The binder covers a mostly helical surface on the chemotaxis sensor kinase CheA from Stigmatella, or possibly a single domain of it. There, a patch of nonpolar residues lies among acidic and basic side chains.

Target sequence: MGTKDDEVLQEFLQESRDNLAPFEEGLPRLEGEPPSPQLLMDLYRYIHNVKGACGFLRFGGLETLARAGEELLELARQQRLVLAPGHRAALGALAQTLRQGLERIEATGSEAGADDAELLSRLRKLQEGASPAAPASARAPAPQGRS

Starting minibinder, 94 residues: MSREEKIRRLLEIVEKGARGEEVPPRREVDDVADALPEEIKDLIVKVFMSEGMSELEARFAAYRNRYALEAAALELDDEELEEVARRLRERLAR

Structure prediction before any mutation:
Amino acid sequence: MGTKDDEVLQEFLQESRDNLAPFEEGLPRLEGEPPSPQLLMDLYRYIHNVKGACGFLRFGGLETLARAGEELLELARQQRLVLAPGHRAALGALAQTLRQGLERIEATGSEAGADDAELLSRLRKLQEGASPAAPASARAPAPQGRS
Amino acid sequence: MSREEKIRRLLEIVEKGARGEEVPPRREVDDVADALPEEIKDLIVKVFMSEGMSELEARFAAYRNRYALEAAALELDDEELEEVARRLRERLAR
């Protein structure tokens, strides 16, 4: 790997870690109180950024994991899912697993070396508890609309 | 804003990224909903590589400009995005 590629990888690692740190710090704040919309937006944004970086750099395994967490948080932001202790635990496991993937990339240049299928299944199962999105016509109508 | 102006705005962001600039989005976006087709993302990476970037450098440059690129792409319909792709291919052929 060339010197320029090493610099790009180090920047990717630093940026991803800079997103994961506040994500991890925010997870305990889900405990014991209804999360504020801003907390949910912040957690969503942090994991969205990690997903984006992984996707552009073709770390598809980590991208897939991050997307599952991002989707869970989006459901919570849409009020289609109430986060429970099981959700917080899964999001914590996600952050730890992403860090381990970043460590493998730092050590070898590759994300390979772990099977994250159980965590991915867990995150996806948690999404199944969400209520359906309201159809646009079923929302409170605009003042002029039939629906 | 005219169709041509919208297309040129997206292409301008690509040209700035190709020069190593990081372009902020014109408006704040929380999530750009992935408006850019994969073909266009690949073409942008190729344009960056044509300017001397390695593939990894080009991908990270596209990532650094992702919010500006996606915000501009949200303004475009499928026909306009097809024209963007055509112009990027034309640029690569030069």

The binder's third helix lays L56, R59, F60, A62 and Y63 across a target surface that includes V8, F12, G52, A53, F56 and L57, while D42 on its second helix forms a salt bridge with target R58. Every structure described here, and every gain, loss or lack of effect, is a computed estimate and not a measurement.

What does R59K do on helix 3, where the binder's arginine rests against target F56, L57 and the like-charged R58? It is predicted to diminish binding, so the starting design remains the running best. Lysine still meets L57 and R58 but loses F56, which suggests that arginine's flat guanidinium group suits that ring better.

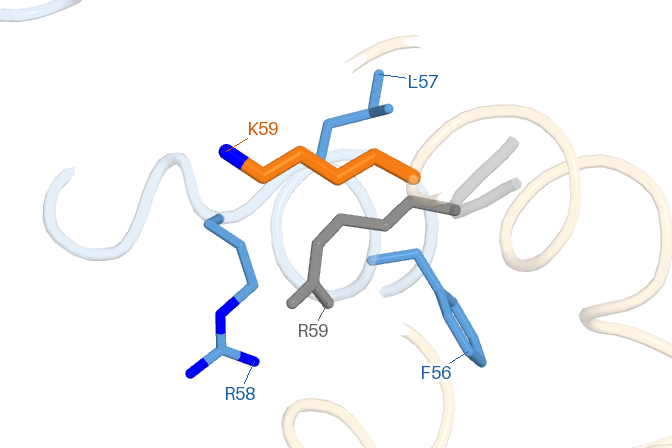
R59K, with the old side chain in gray, the new one in orange, and target F56, L57 and R58 in blue. Dashes in these pictures mark polar contacts in a single prediction; the text follows the consensus of the predictions, so the two can differ.

What if D30E, D31N, Y63R and R66M arrive together? The binder's two loop aspartates graze target R45. On helix 3, Y63 and R66 both touch target F56 and hydrogen-bond to E15 and N49, respectively. This variant is expected to be a much weaker binder and is dropped. It cannot be placed reliably on the target, so no contacts explain the loss.

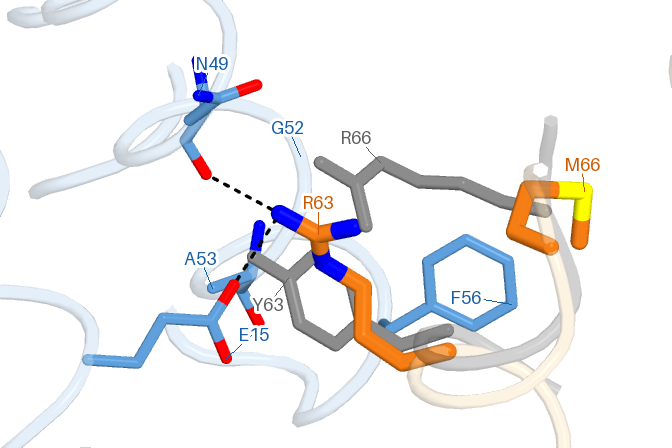
Y63R and R66M, with target E15, N49, G52, A53 and F56.

How does D30G fare, removing a loop side chain that only brushes target R45? It is predicted to be harmless but brings no gain and is not kept. Glycine skims target M41 and R45, and binder D31 gains a salt bridge with target R77. D30 seems dispensable in this arrangement of the loop.

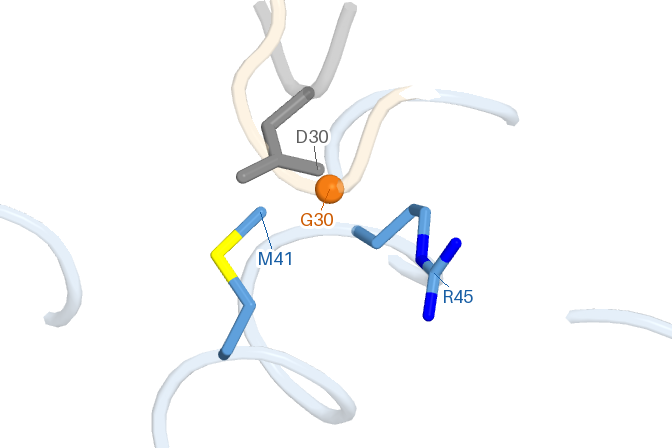
D30G, with target M41 and R45.

What follows from Y67T, at a helix 3 tyrosine that hydrogen-bonds to target N49? The substitution is expected to enhance affinity and enters the running best. Threonine makes no lasting contact with the target, so the contacts leave the gain unexplained.

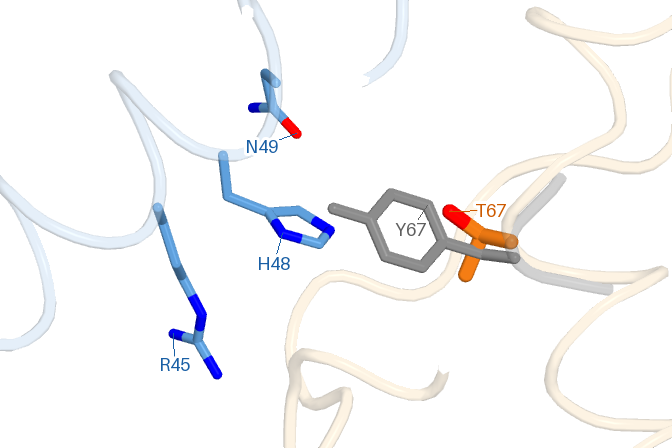
Y67T, with target R45, H48 and N49.

And R66Q next door, where the binder's arginine now simply leans on target F56? This is predicted to be helpful and is carried forward with Y67T. Glutamine keeps the F56 contact, while binder Y63 loses its packing against target E15. A shorter, neutral side chain may sit more comfortably here, though no new contact accounts for the benefit.

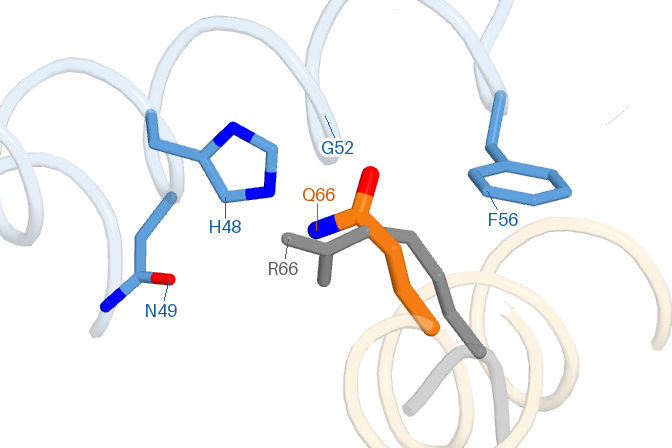
R66Q, with target H48, N49, G52 and F56.

Does A33S matter, at a loop alanine lightly touching target Y44, H48 and K51? It is predicted to be harmful, and alanine stays. Serine finds no stable partner on the target, so in this version of the loop it may add polarity without earning a hydrogen bond.

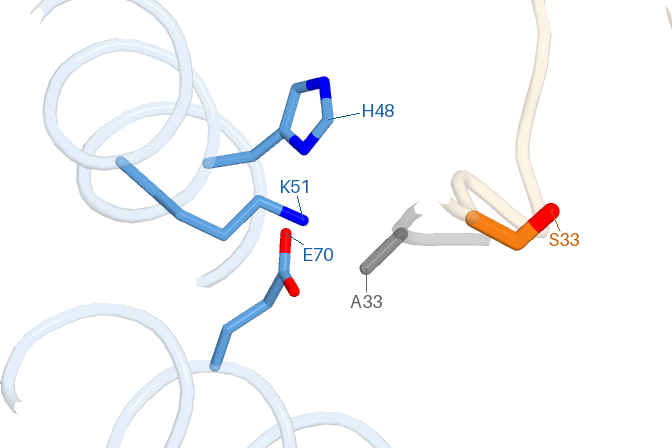
A33S, with target H48, K51 and E70.

What comes of combining E28D, F60K, Y63F and Q66R? Binder E28, in the loop, has no regular partner. F60 nestles among target V8, E11, F12, E15 and L57, Y63 covers target N49, G52, A53 and F56, and Q66 also touches F56. The combination is expected to reduce affinity sharply and is discarded.

The binder shifts, leaving K60 with only target V8 and moving F63 toward target E11, F12 and L57. Binder R64 loses its salt bridge with target E15, and R66 forms one instead. Losing the ring at position 60 is a plausible cause, but this variant does not isolate it.

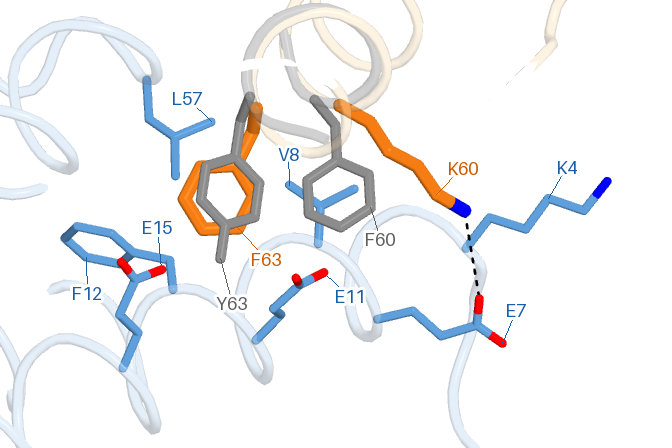
Y63F and F60K, with the old binder laid onto the new pose, near target V8, E11, F12, E15 and L57.

What happens with E70M, where the binder's helix 3 glutamate hydrogen-bonds to target H48? It is predicted to diminish binding greatly, so glutamate stays. Methionine holds no steady contact, and binder L56 trades target L57 for L9. The missing hydrogen bond is the likely cost.

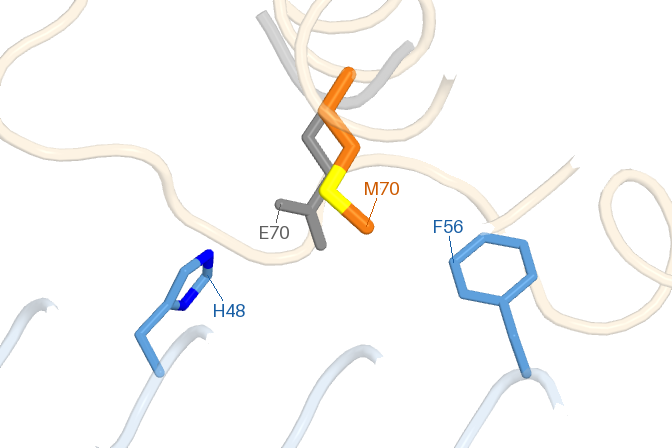
E70M, with target H48 and F56.

How about F60A alone, at the binder ring surrounded by target V8, E11, F12, E15 and L57? This is predicted to be very harmful and is not adopted. Alanine reaches only V8, binder L56 loses target L57, and binder R64 loses its salt bridge with target E15. The ring probably both fills this site and steadies its neighbours.

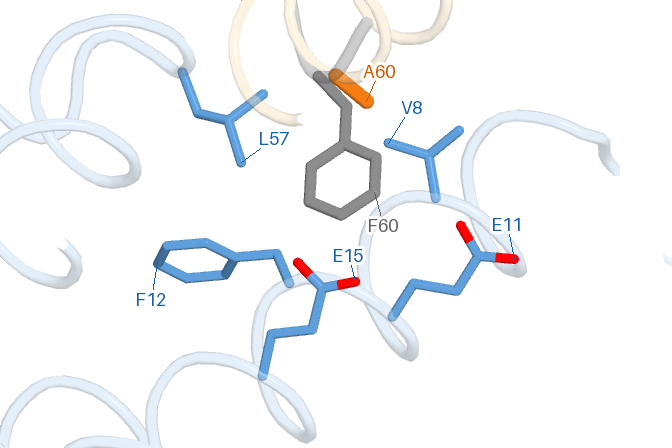
F60A, with target V8, E11, F12, E15 and L57.

Where do D30W, E57Y, Y63F and R64N lead? In the running best, loop residue D30 pairs with target R77. On helix 3, E57 touches target K4 and V8, Y63 covers the patch around target G52, and R64 forms salt bridges with target E11 and E15. The variant is expected to be a far weaker binder and is set aside.

W30 now lies against target M41 and R45, Y57 against V8, and F63 over much the same patch, while N64 has no consistent partner. The lost salt bridges may explain the decline, though no single substitution can be blamed.

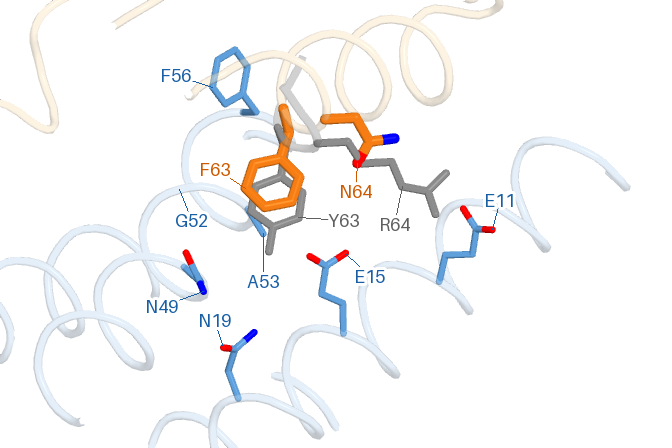
Y63F and R64N, with target residues including E11, E15, G52 and F56.

What is the effect of D30T, V32Y, A62F and Q66T? In the binder's loop, D30 pairs with target R77 and V32 grazes target Y44 and H48, while A62 and Q66 on helix 3 both meet target F56. The set is predicted to diminish binding severely and is not kept. No trustworthy bound arrangement emerges, so crowding by the new rings is only a guess.

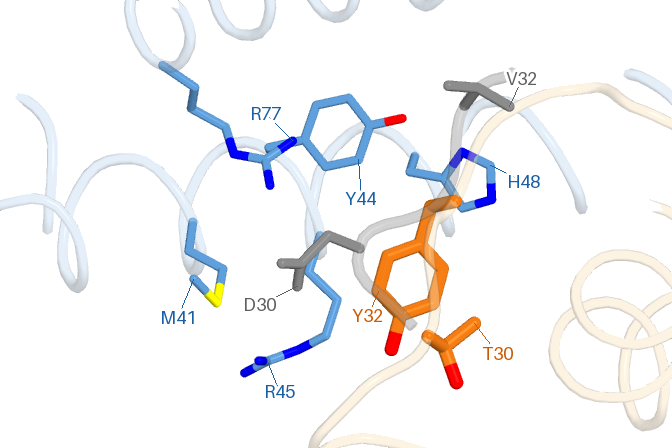
V32Y and D30T, laid onto the earlier design's pose, with target M41, Y44, R45, H48 and R77.

What about D30I by itself, replacing the loop's partner for target R77? It is expected to reduce affinity, and aspartate remains. Isoleucine only skims target M41, Y44 and R45. Losing the salt bridge probably matters, and the earlier glycine may have been tolerated because binder D31 engaged R77 in that variant.

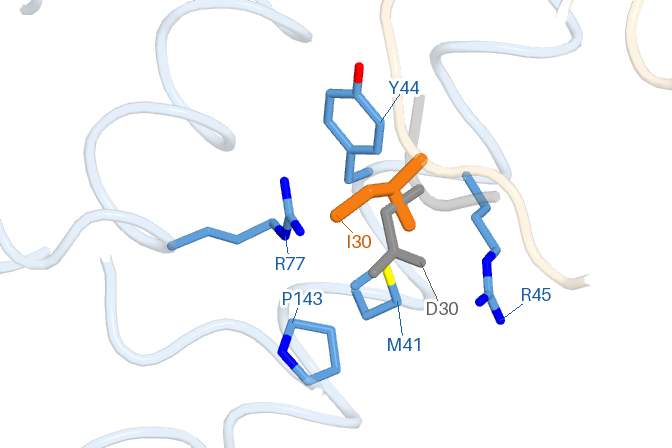
D30I, with target residues including M41, Y44, R45 and R77.

How do D31G, A33S, D42E and L56A work together? In the binder's loop, D31 makes a backbone hydrogen bond to target Y44, and A33 brushes target Y44, H48 and K51. Binder D42 pairs with target R58, and L56 touches target D5, V8 and L57. The combination is predicted to boost binding, and all four substitutions join the running best.

S33 now makes the backbone hydrogen bond to Y44 and also bonds to target K51 and E70, while G31 makes only glancing contacts. E42 keeps the salt bridge, A56 keeps D5 and V8, and both A56 and F60 are without the L57 contact. Since A33S alone is predicted to be harmful, glycine may let the loop bring serine to its partners, but the credit cannot be divided.

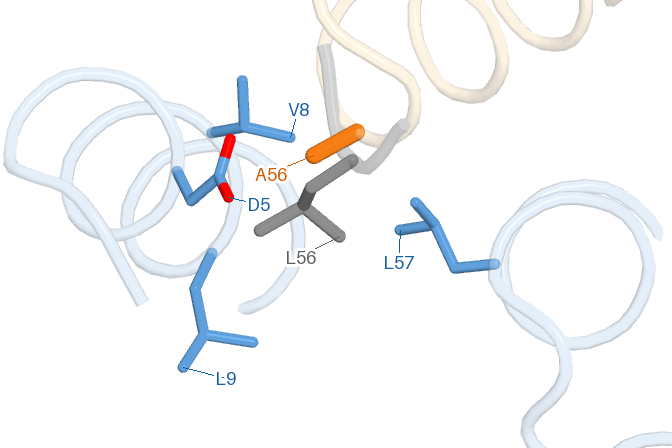
L56A, with target D5, V8, L9 and L57.

What does D34F bring, at a loop aspartate that forms salt bridges with target K51 and R67? It is predicted to be harmful and is left out. Phenylalanine merely grazes target H48, and an uncharged ring presumably cannot replace those pairings, even though binder E28 gains one with target R45.

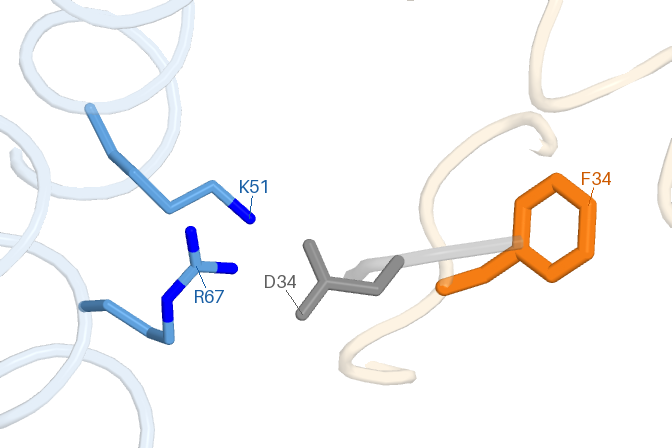
D34F, with target K51 and R67.

How does the binder respond to E28Q, D34Y, A56R and Q66H? Its E28 brushes target R45, D34 pairs with target K51 and R67, A56 meets target D5 and V8, and Q66 lightly touches target H48, N49, G52 and F56. The variant is expected to reduce affinity greatly and is dropped.

Q28 and R56 keep similar contacts and H66 rests on target F56, but Y34 forms no salt bridges, and binder F60 exchanges target E15 for L57. The lost aspartate probably contributes, as with D34F, though the other substitutions may add to the damage.

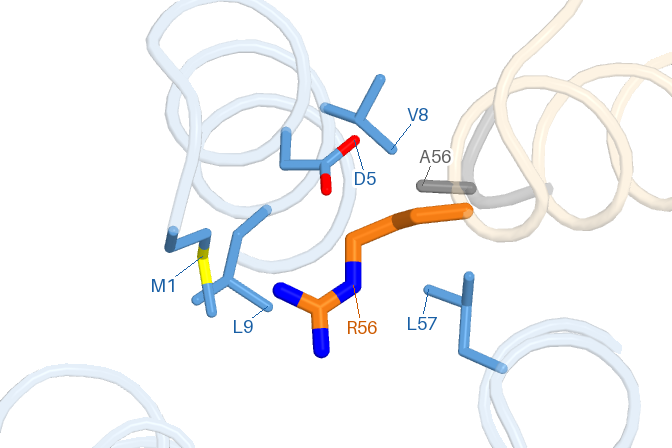
A56R, with target M1, D5, V8, L9 and L57.

What does E70H do at the binder glutamate that hydrogen-bonds to target H48? The result is expected to be a much weaker binder, so glutamate is retained. Histidine hardly reaches H48. Together with E70M, this suggests that the site needs glutamate's reach and its carboxylate.

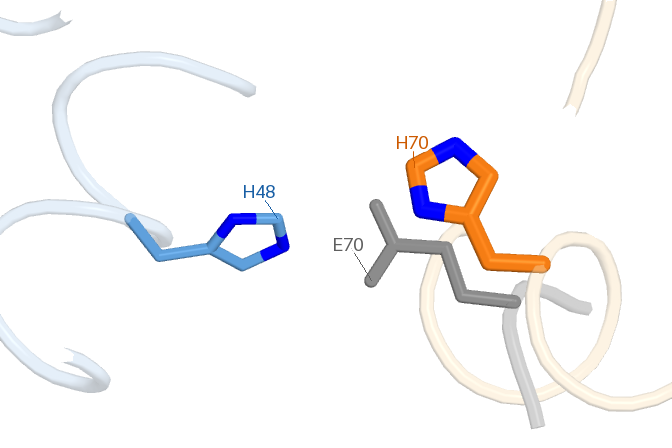
E70H, with target H48.

The overall best design carries D31G, A33S, D42E, L56A, R66Q and Y67T. Its interface is modelled with confidence, and it is expected to be a much stronger binder than the starting design.

Final sequence: MSREEKIRRLLEIVEKGARGEEVPPRREVDGVSDALPEEIKELIVKVFMSEGMSEAEARFAAYRNQTALEAAALELDDEELEEVARRLRERLAR

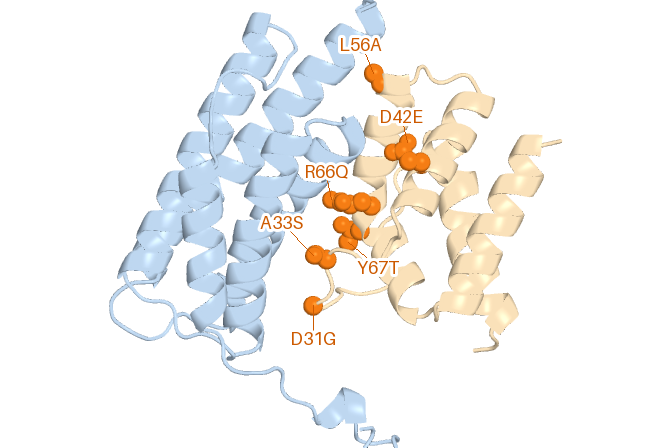
The whole final complex, with the target in pale blue, the binder in pale orange, and side chains that differ from the start as orange spheres.

For this target, the predictions favor a binder helix with an aromatic centre and polar edges. Binder F60 fills the site by target V8 and F12, and Y63, never varied alone, covers target G52, A53 and F56. Around them, the binder does best with arginine at 59 against target F56, glutamate at 70 for target H48, glutamine at 66 and threonine at 67. It also retains R64 opposite target E15 and an acid at 42 opposite target R58.

In the binder's loop, the predictions favor aspartates at 30 and 34 facing target R77, K51 and R67, with serine at 33 helping only in the combination that includes G31. They argue against shrinking F60, swapping R59 for lysine, replacing binder E70 with methionine or histidine, and trading the loop's paired aspartates for bulky nonpolar side chains.